Interviewer: The target is a DUF1684 domain-containing protein from the Terrabacteria group.

Target sequence: MSPRRPEIGGGGPTPTPSAEPGASLALWDWRRSVADLYAEVRRLPPREGWEVWVTERRSLLRTHPQSPVTAPERPTTELPVFPYDPTFRLVATVEAAPTRPIALPMSAGSMVPAHAFGLVHLELGGTACDLTLFWLEDYAGGVFLPFRDSTNGISTYGGGRYLLDTAKGADLGGMRGEVVLDFNFAYHPSCAYDPGWSCPLAPTENHLPVAVEAGERLA

Starting binder: MVDLSNFSKEDKEEVIMLVQESKYYRFLQMFMKGTAEEITKIIQELFKQINEIAEKNGVEQLELFLL

Structure prediction before any mutation:
């Protein structure tokens, strides 16, 4: 036995999600609800899908036991959004990139491993931008697209926002080799509502040099 | 893909065990509200130990997380 083995402090958490019978059921229901919402979004014209998303995301924040909003504040929670802007809806070809491991920073100060697997080239407001697509290694795997932009800490959460998180059902769709990047659906990670959550955040390569005035914002 | 052929048997066994333990807590941080601070501290300590083995053996820590 190596003496280098950590003596992780006594009374360290032994949380068991299944120790509270309703917690796992609530998480399962949250993921299904988000997946069902995005399935509906994908079936509708873009503006109409966005109006459904605003309405239903607000309802989830207000009522769902897995909402990141603290329970006392849920019933009156608003979902501030920028006005819908069709110029922020893009469909991009995913350029295959050599798969590389990357550490995504976590809002609570750790990291989570992922793979960078694809690159998308965008034009936003006349400015050429790139974003990297990640595959989250933990938590069953999925396409993950976090980003930061010049609105962070001003009109949006300082840690940035998500556009895609398919392991948790946030999936705007696309055809083979393409992805729908509709920034009107950009949303705040759970840690923006409550620092009791630790969330993966955008690495430097996904910091956009423009203001993305679409999607969820601060009040 | 990380190459462990140059690790001692002890280092290989220890790093595999530490990575597996870290996967449990990495899963919890994605899933459990209200434990972020405690779980982060545990993960940071595990990552510190994994990094010590990585440096000793001339590999990047991030490569070991794929074990």
């Amino acid at each position: 036995m190596s003496p280098r083995r950590p003596e992780i402090g006594g009374g360290g958490p032994t949380p068991t999600p299944s120790a509270e019978p309703g917690a796992s059921l609530a998480l399962w229901d949250w993921r299904r609800s988000v997946a069902d919402l995005y399935a509906e979004v994908r079936r509708l014209p873009p503006r109409e899908g966005w109006e459904v998303w605003v309405t239903e995301r607000r309802s989830l924040l207000r009522t769902h036991p897995q909402s990141p909003v603290t329970a006392p504040e849920r019933p009156t929670t608003e979902l501030p959004v920028f006005p819908y802007d069709p110029t922020f809806r893009l469909v991009a070809t995913v350029e295959a990139a050599p798969t590389r491991p990357i550490a995504l920073p976590m809002s609570a100060g750790s990291m989570v491993p992922a793979h960078a697997f694809g690159l998308v080239h965008l034009e936003l407001g006349g400015t050429a931008c790139d974003l990297t697509l990640f595959w989250l290694e933990d938590y069953a795997g999925g396409v993950f697209l976090p980003f930061r932009d010049s609105t962070n800490g001003i009109s949006t959460y300082g840690g940035g926002r998500y556009l895609l998180d398919t392991a948790k059902g946030a999936d705007l769709g696309g055809m083979r080799g393409e992805v729908v990047l509709d920034f009107n659906f950009a949303y705040h990670p759970s840690c923006a509502y409550d620092p009791g959550w630790s969330c993966p955040l955008a690495p430097t390569e996904n910091h956009l040099p423009v203001a993305v005035e679409a999607g969820e914002r601060l009040a | 893909m990380v190459d462990l052929s140059n690790f001692s048997k002890e280092d290989k066994e220890e790093v595999i065990m530490l990575v597996q333990e870290s996967k449990y807590y990495r899963f919890l941080q994605m899933f459990m509200k209200g434990t972020a601070e405690e779980i982060t501290k545990i993960i940071q300590e595990l990552f510190k130990q994994i990094n010590e083995i990585a440096e000793k053996n001339g590999v990047e820590q991030l490569e070991l997380f794929l074990l």

Designer: All structures and binding effects here are computed estimates awaiting experimental confirmation.

Interviewer: Before I order binder substitutions Ile53 to Trp and Leu66 to Asn, do they hurt binding?

Designer: Yes, predicted binding suffers greatly. Ile53 has no steady contact, whereas Leu66 rests against target His115 and Glu137. Losing that packing may matter, but the variant cannot be placed reliably.

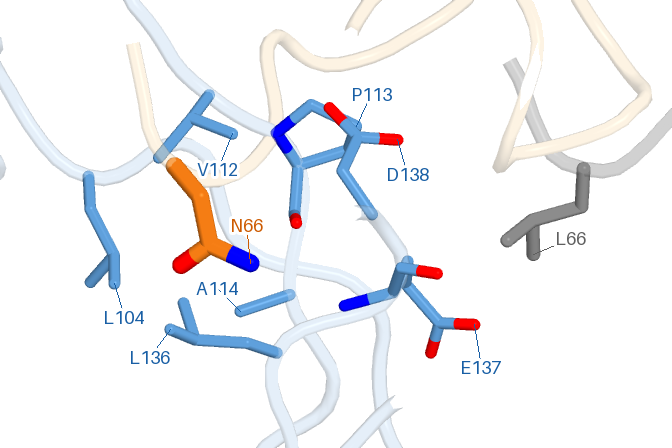
Leu66 to Asn, overlaid on the parent's pose near target Pro113 and Glu137, with the old side chain gray, the new orange and target residues blue. Each close-up shows one of several predicted models, with close polar atoms joined by dashes; the text counts only contacts that most of the models share.

Interviewer: Say whether Phe31 to Gln with Ile43 to Phe raises binding.

Designer: It doesn't; predicted binding drops. Phe31 meets target Leu27, while Ile43 grazes target Ser110. The new pose is uncertain, but polar glutamine probably suits that leucine poorly.

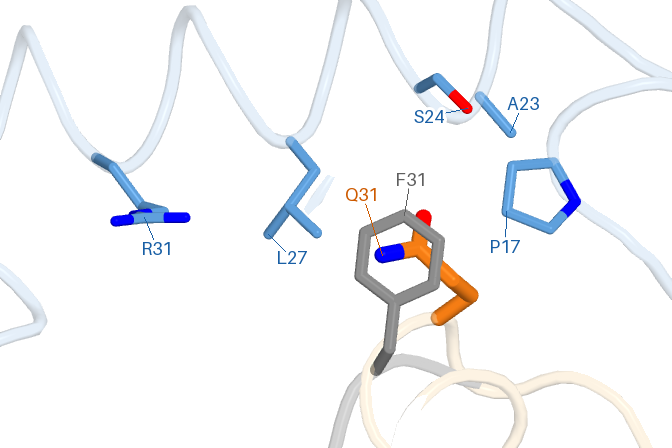
Phe31 to Gln near target Leu27 and Arg31.

Interviewer: I need a binder at least as good as the parent. Does Lys33 to Gly with Thr35 to Asp qualify?

Designer: Yes, it far surpasses it in prediction and becomes the parent. Both new loop residues make only light contact, but removing Lys33 may relieve repulsion from target Arg74. The binder shifts, bringing its Phe27, Gln29 and Met30 against target Leu27, Ser198 and Val112, respectively. Neither substitution earns sole credit.

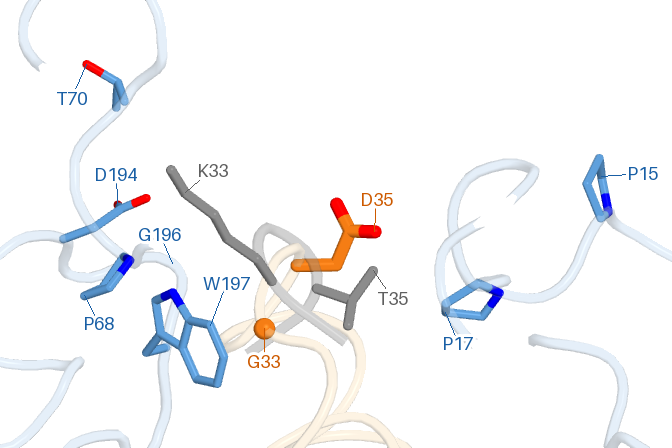
Lys33 to Gly and Thr35 to Asp near target Pro17, Gly196 and Trp197.

Interviewer: Describe the change in predicted affinity from Met32 to Gly.

Designer: It falls sharply, leaving no dependable pose. Glycine removes the side chain lying against target Ala23, Ser24 and Leu27, and may also loosen the binder's first helix.

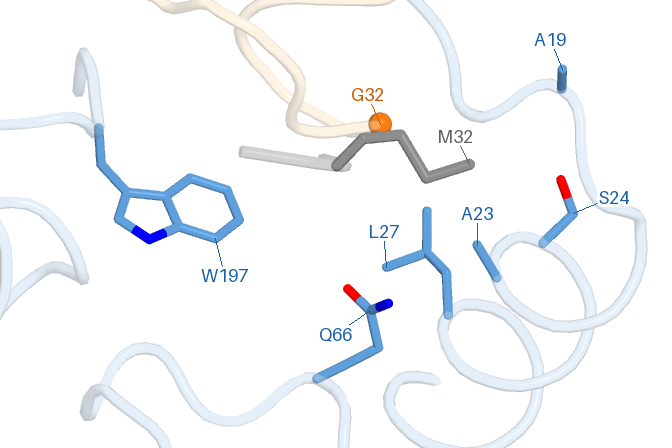
Met32 to Gly near target Ala23, Ser24 and Leu27.

Interviewer: Is complex formation favoured or disfavoured by Gln29 to Arg with Met30 to Phe?

Designer: Strongly disfavoured, as modelled. Gln29 meets target Met106 and Ser198; Met30 nestles among target Met106, Val112, Asp138 and Pro200. Bulkier replacements may not fit, though their placement is unresolved.

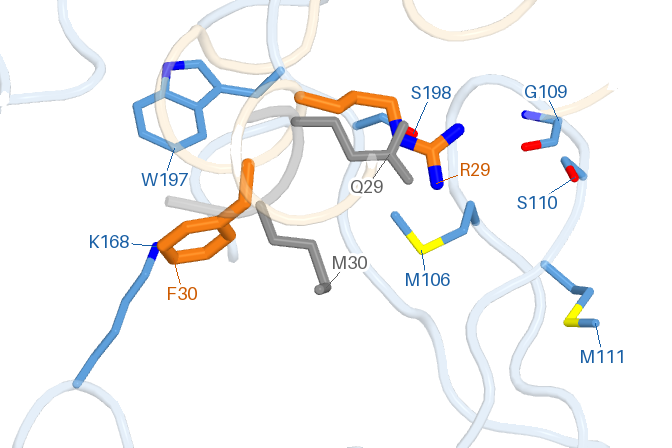
Gln29 to Arg and Met30 to Phe, overlaid on the parent's pose near target Met106 and Ser198.

Interviewer: Does Asp35 to Gln with Glu38 to Asp give better affinity than the parent's?

Designer: No, poorer predicted affinity. Gln35 settles against target Pro17 as the shorter Asp38 withdraws from it. Binder Phe27 and Met30 lose packing, perhaps outweighing gains elsewhere.

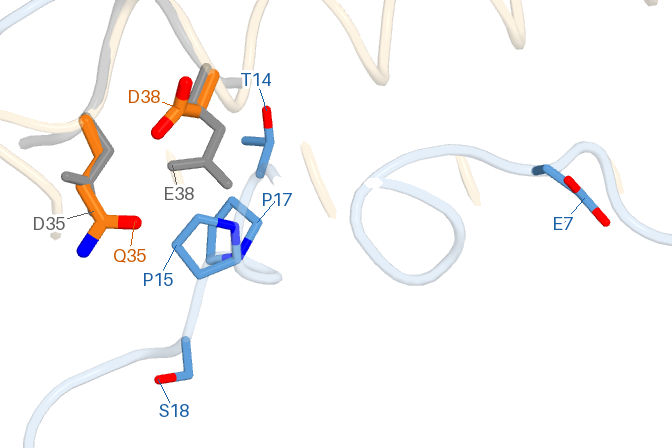
Asp35 to Gln and Glu38 to Asp near target Pro15 and Pro17.

Interviewer: Before I order Gly33 to Trp with Leu66 to Asn, does binding suffer?

Designer: Yes, severely in prediction, with no trustworthy pose. Tryptophan might crowd the loop beside target Gly196 and Trp197, or asparagine might forfeit Leu66's packing against target Glu137.

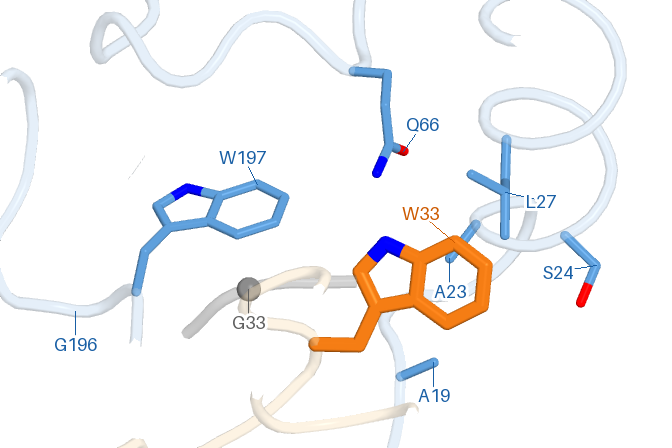
Gly33 to Trp, overlaid on the parent's pose near target Gly196 and Trp197.

Interviewer: Say whether Gly33 to Phe with Ile39 to Trp raises binding.

Designer: It doesn't; predicted binding plunges. Phe33 engages target Asp194, Gly196 and Trp197, but position 39 leaves target Pro17. Binder Met30 loses packing and Ala36 its backbone hydrogen bond, suggesting the added bulk unseats them.

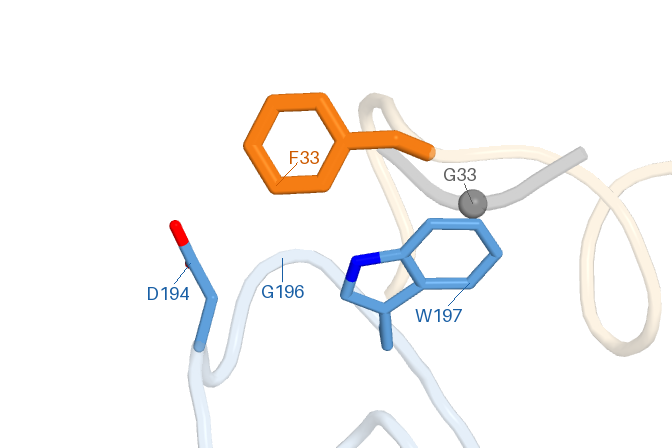
Gly33 to Phe near target Asp194, Gly196 and Trp197.

Interviewer: Does Gly34 to Tyr with Leu62 to Phe at least match the parent?

Designer: No, it is predicted to fall short. Phe62 additionally reaches target Met111 and Pro113, but Tyr34 trades a backbone hydrogen bond with target Gly196 for contact with Pro17. The loop may need glycine's flexibility.

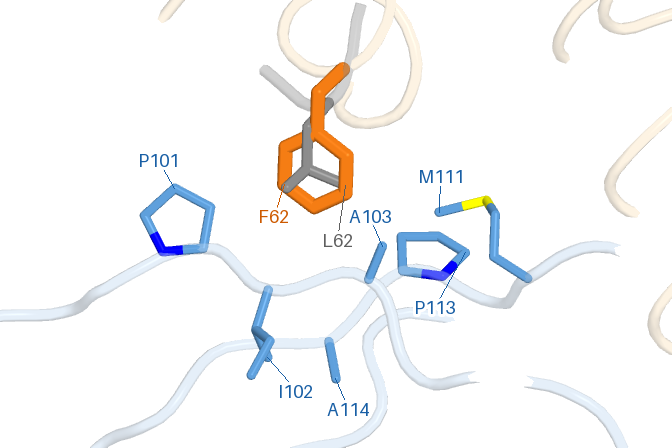
Leu62 to Phe near target Pro101, Met111 and Pro113.

Interviewer: How does predicted affinity change with Phe31 to Val and Leu46 to Phe?

Designer: It falls steeply. Val31 keeps target Leu27 but loses Tyr139, Ala167, Lys168 and the hydrogen bond to Gln66. Phe46 finds target Pro6, apparently too little compensation.

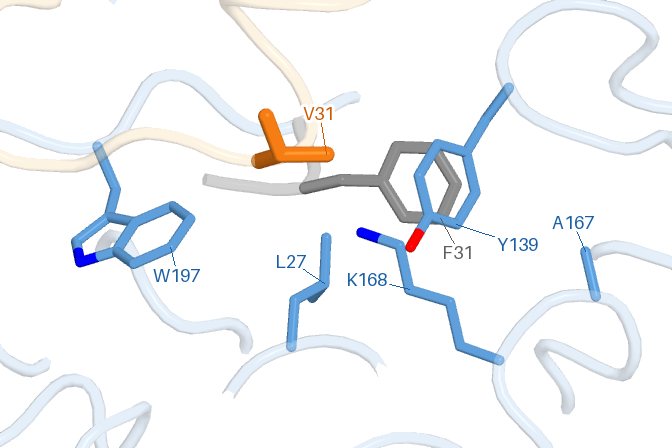
Phe31 to Val near target Leu27, Tyr139 and Lys168.

Interviewer: Does Leu62 to Lys favour or disfavour complex formation?

Designer: It is predicted to disfavour it heavily, and the pose becomes uncertain. Leu62, in the third helix, covers target Pro101, Ile102 and Ala103, a nonpolar patch that probably accommodates charge badly.

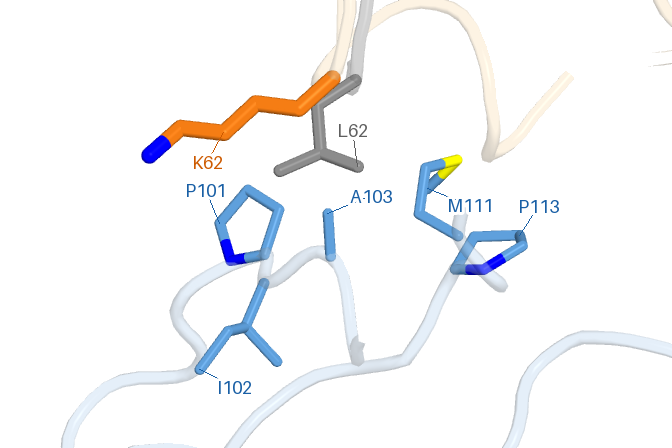
Leu62 to Lys near target Pro101, Ile102 and Ala103.

Interviewer: Does Ala36 to Phe with Ile42 to His improve on the parent's affinity?

Designer: No, expected affinity is much poorer. Ala36 tucks against target Gly196, Trp197 and Ser198, and Ile42 against target Pro17. Crowding or added polarity could be responsible; no reliable pose settles it.

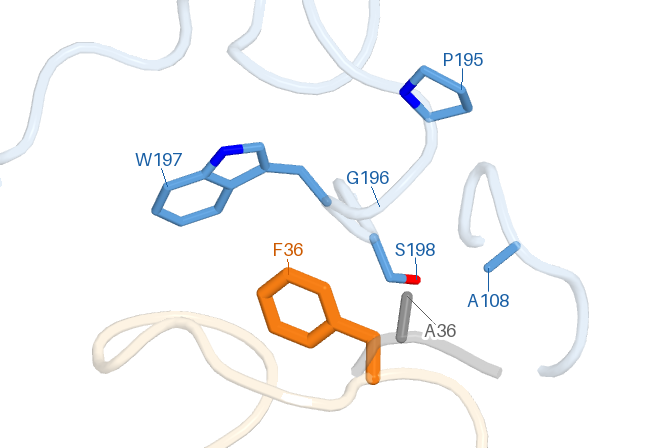
Ala36 to Phe near target Gly196, Trp197 and Ser198.

Interviewer: Before Phe31 to Trp goes on the order sheet, does it hurt binding?

Designer: No, it's predicted to be essentially neutral, so the parent stays. Tryptophan preserves phenylalanine's contacts and adds target Arg31, suggesting either aromatic fills this pocket.

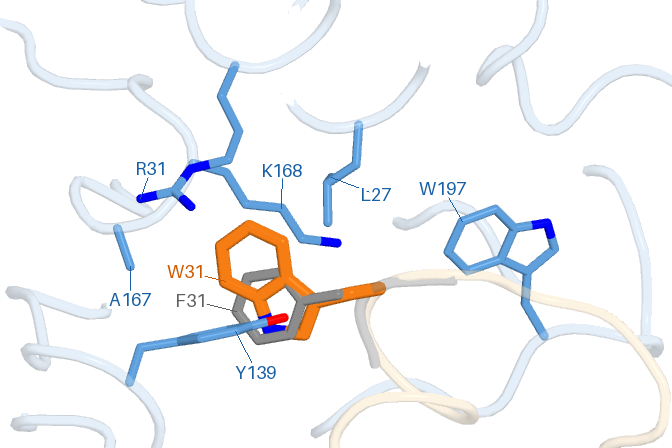
Phe31 to Trp near target Leu27, Arg31 and Tyr139.

Interviewer: Say whether Lys23 to Arg with Phe47 to Tyr raises binding.

Designer: It does in prediction, and both carry forward. Position 23 still only brushes target Asp138. Tyr47 keeps its packing against target Met111 and adds a hydrogen bond to that residue's backbone. The hydroxyl plausibly helps, though this round doesn't isolate it.

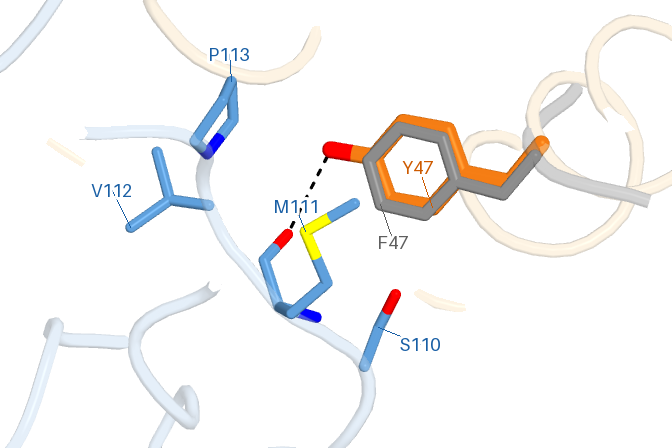
Phe47 to Tyr near target Met111.

Interviewer: I need to match the parent. Does Glu38 to Ile with Gln44 to Asn clear that bar?

Designer: Yes, it roughly matches in prediction, without replacing it. Ile38 meets target Ile8 and Pro17, and Asn44 hydrogen-bonds to target Ser110. The added contacts don't explain the flat result.

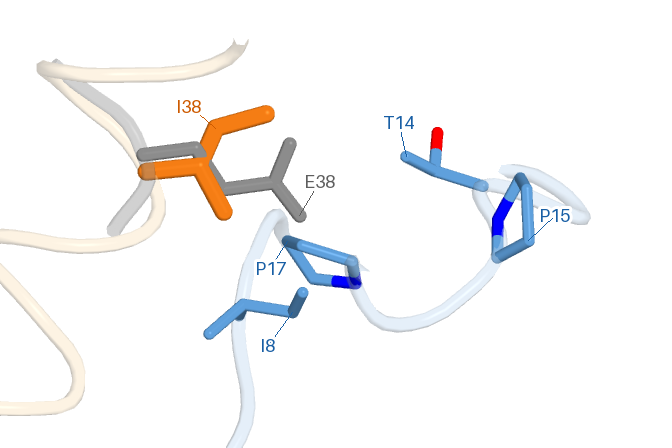
Glu38 to Ile near target Ile8 and Pro17.

Interviewer: Describe predicted affinity after Leu28 to Ser with Phe31 to Leu.

Designer: It falls. Ser28 lets go of target Pro17, and Leu31 retains only target Leu27. Both shed nonpolar surface, so either could contribute.

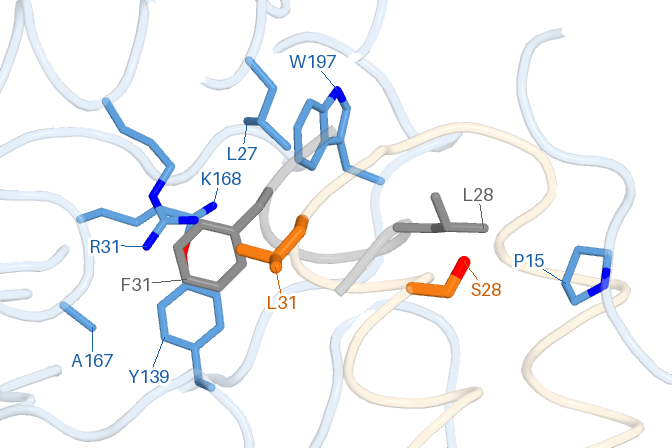
Leu28 to Ser and Phe31 to Leu near target Pro15, Leu27 and Tyr139.

Interviewer: Is complex formation favoured or disfavoured by Phe65 to Leu?

Designer: Favoured, as modelled, making this the parent. Leucine still covers target Met111 and Pro113, while binder Leu66 gains target Pro101 and Pro113, and binder Leu46 gains target Ile8. The smaller side chain may let the third helix seat better.

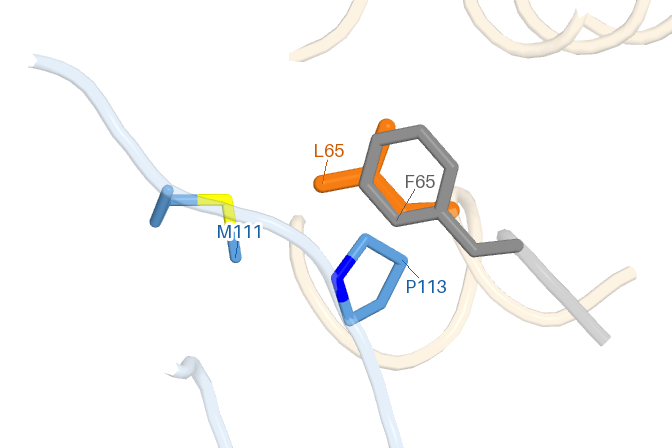
Phe65 to Leu near target Met111 and Pro113.

Interviewer: Does Thr40 to Glu give better affinity than the parent's?

Designer: No, far poorer predicted affinity. Thr40 sits against target Gly109; glutamate instead hydrogen-bonds to target Ser110. The salt bridge to target Asp138 passes from binder Arg26 to Arg23, and binder Arg26 and Met30 lose existing packing. The longer, charged side chain probably disturbs the fit.

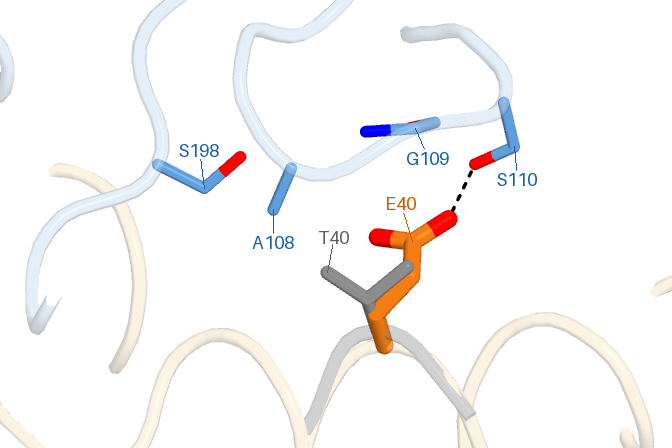
Thr40 to Glu near target Gly109 and Ser110.

Interviewer: Which design ranks best overall?

Designer: The one combining Lys23 to Arg, Lys33 to Gly, Thr35 to Asp, Phe47 to Tyr and Phe65 to Leu. Its interface is confidently modelled, and its predicted binding far exceeds the start's.

Final binder: MVDLSNFSKEDKEEVIMLVQESRYYRFLQMFMGGDAEEITKIIQELYKQINEIAEKNGVEQLELLLL

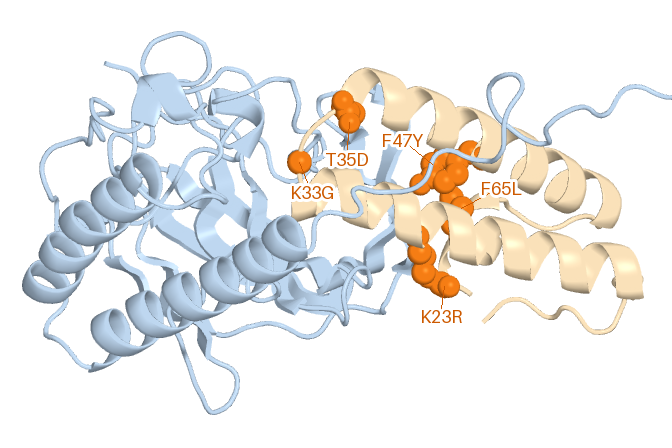
The final complex, with the target pale blue, the binder pale orange and side chains differing from the start as orange spheres.

Interviewer: What does this target want from a binder?

Designer: The predictions favour a largely nonpolar face on the binder's first helix: Phe27, Leu28, Met30, Met32 and either Phe or Trp at 31, with Arg26 pairing with target Asp138. Next, they favour small residues, Gly33, Gly34 and Ala36, alongside Asp35, with backbone hydrogen bonds to target Gly196.

In the later helices, they favour compact Thr40, Tyr47 bonding to the backbone of target Met111, and leucines at 62, 65 and 66 covering the target strands around Pro101 and Pro113.

They argue against glycine at binder position 32, glutamate at 40 and lysine at 62. Less certainly, because those substitutions come in pairs, they disfavour shrinking 31, asparagine at 66, and aromatic bulk at 30, 33, 34 or 36. New contacts are not expected to help when they displace these central ones.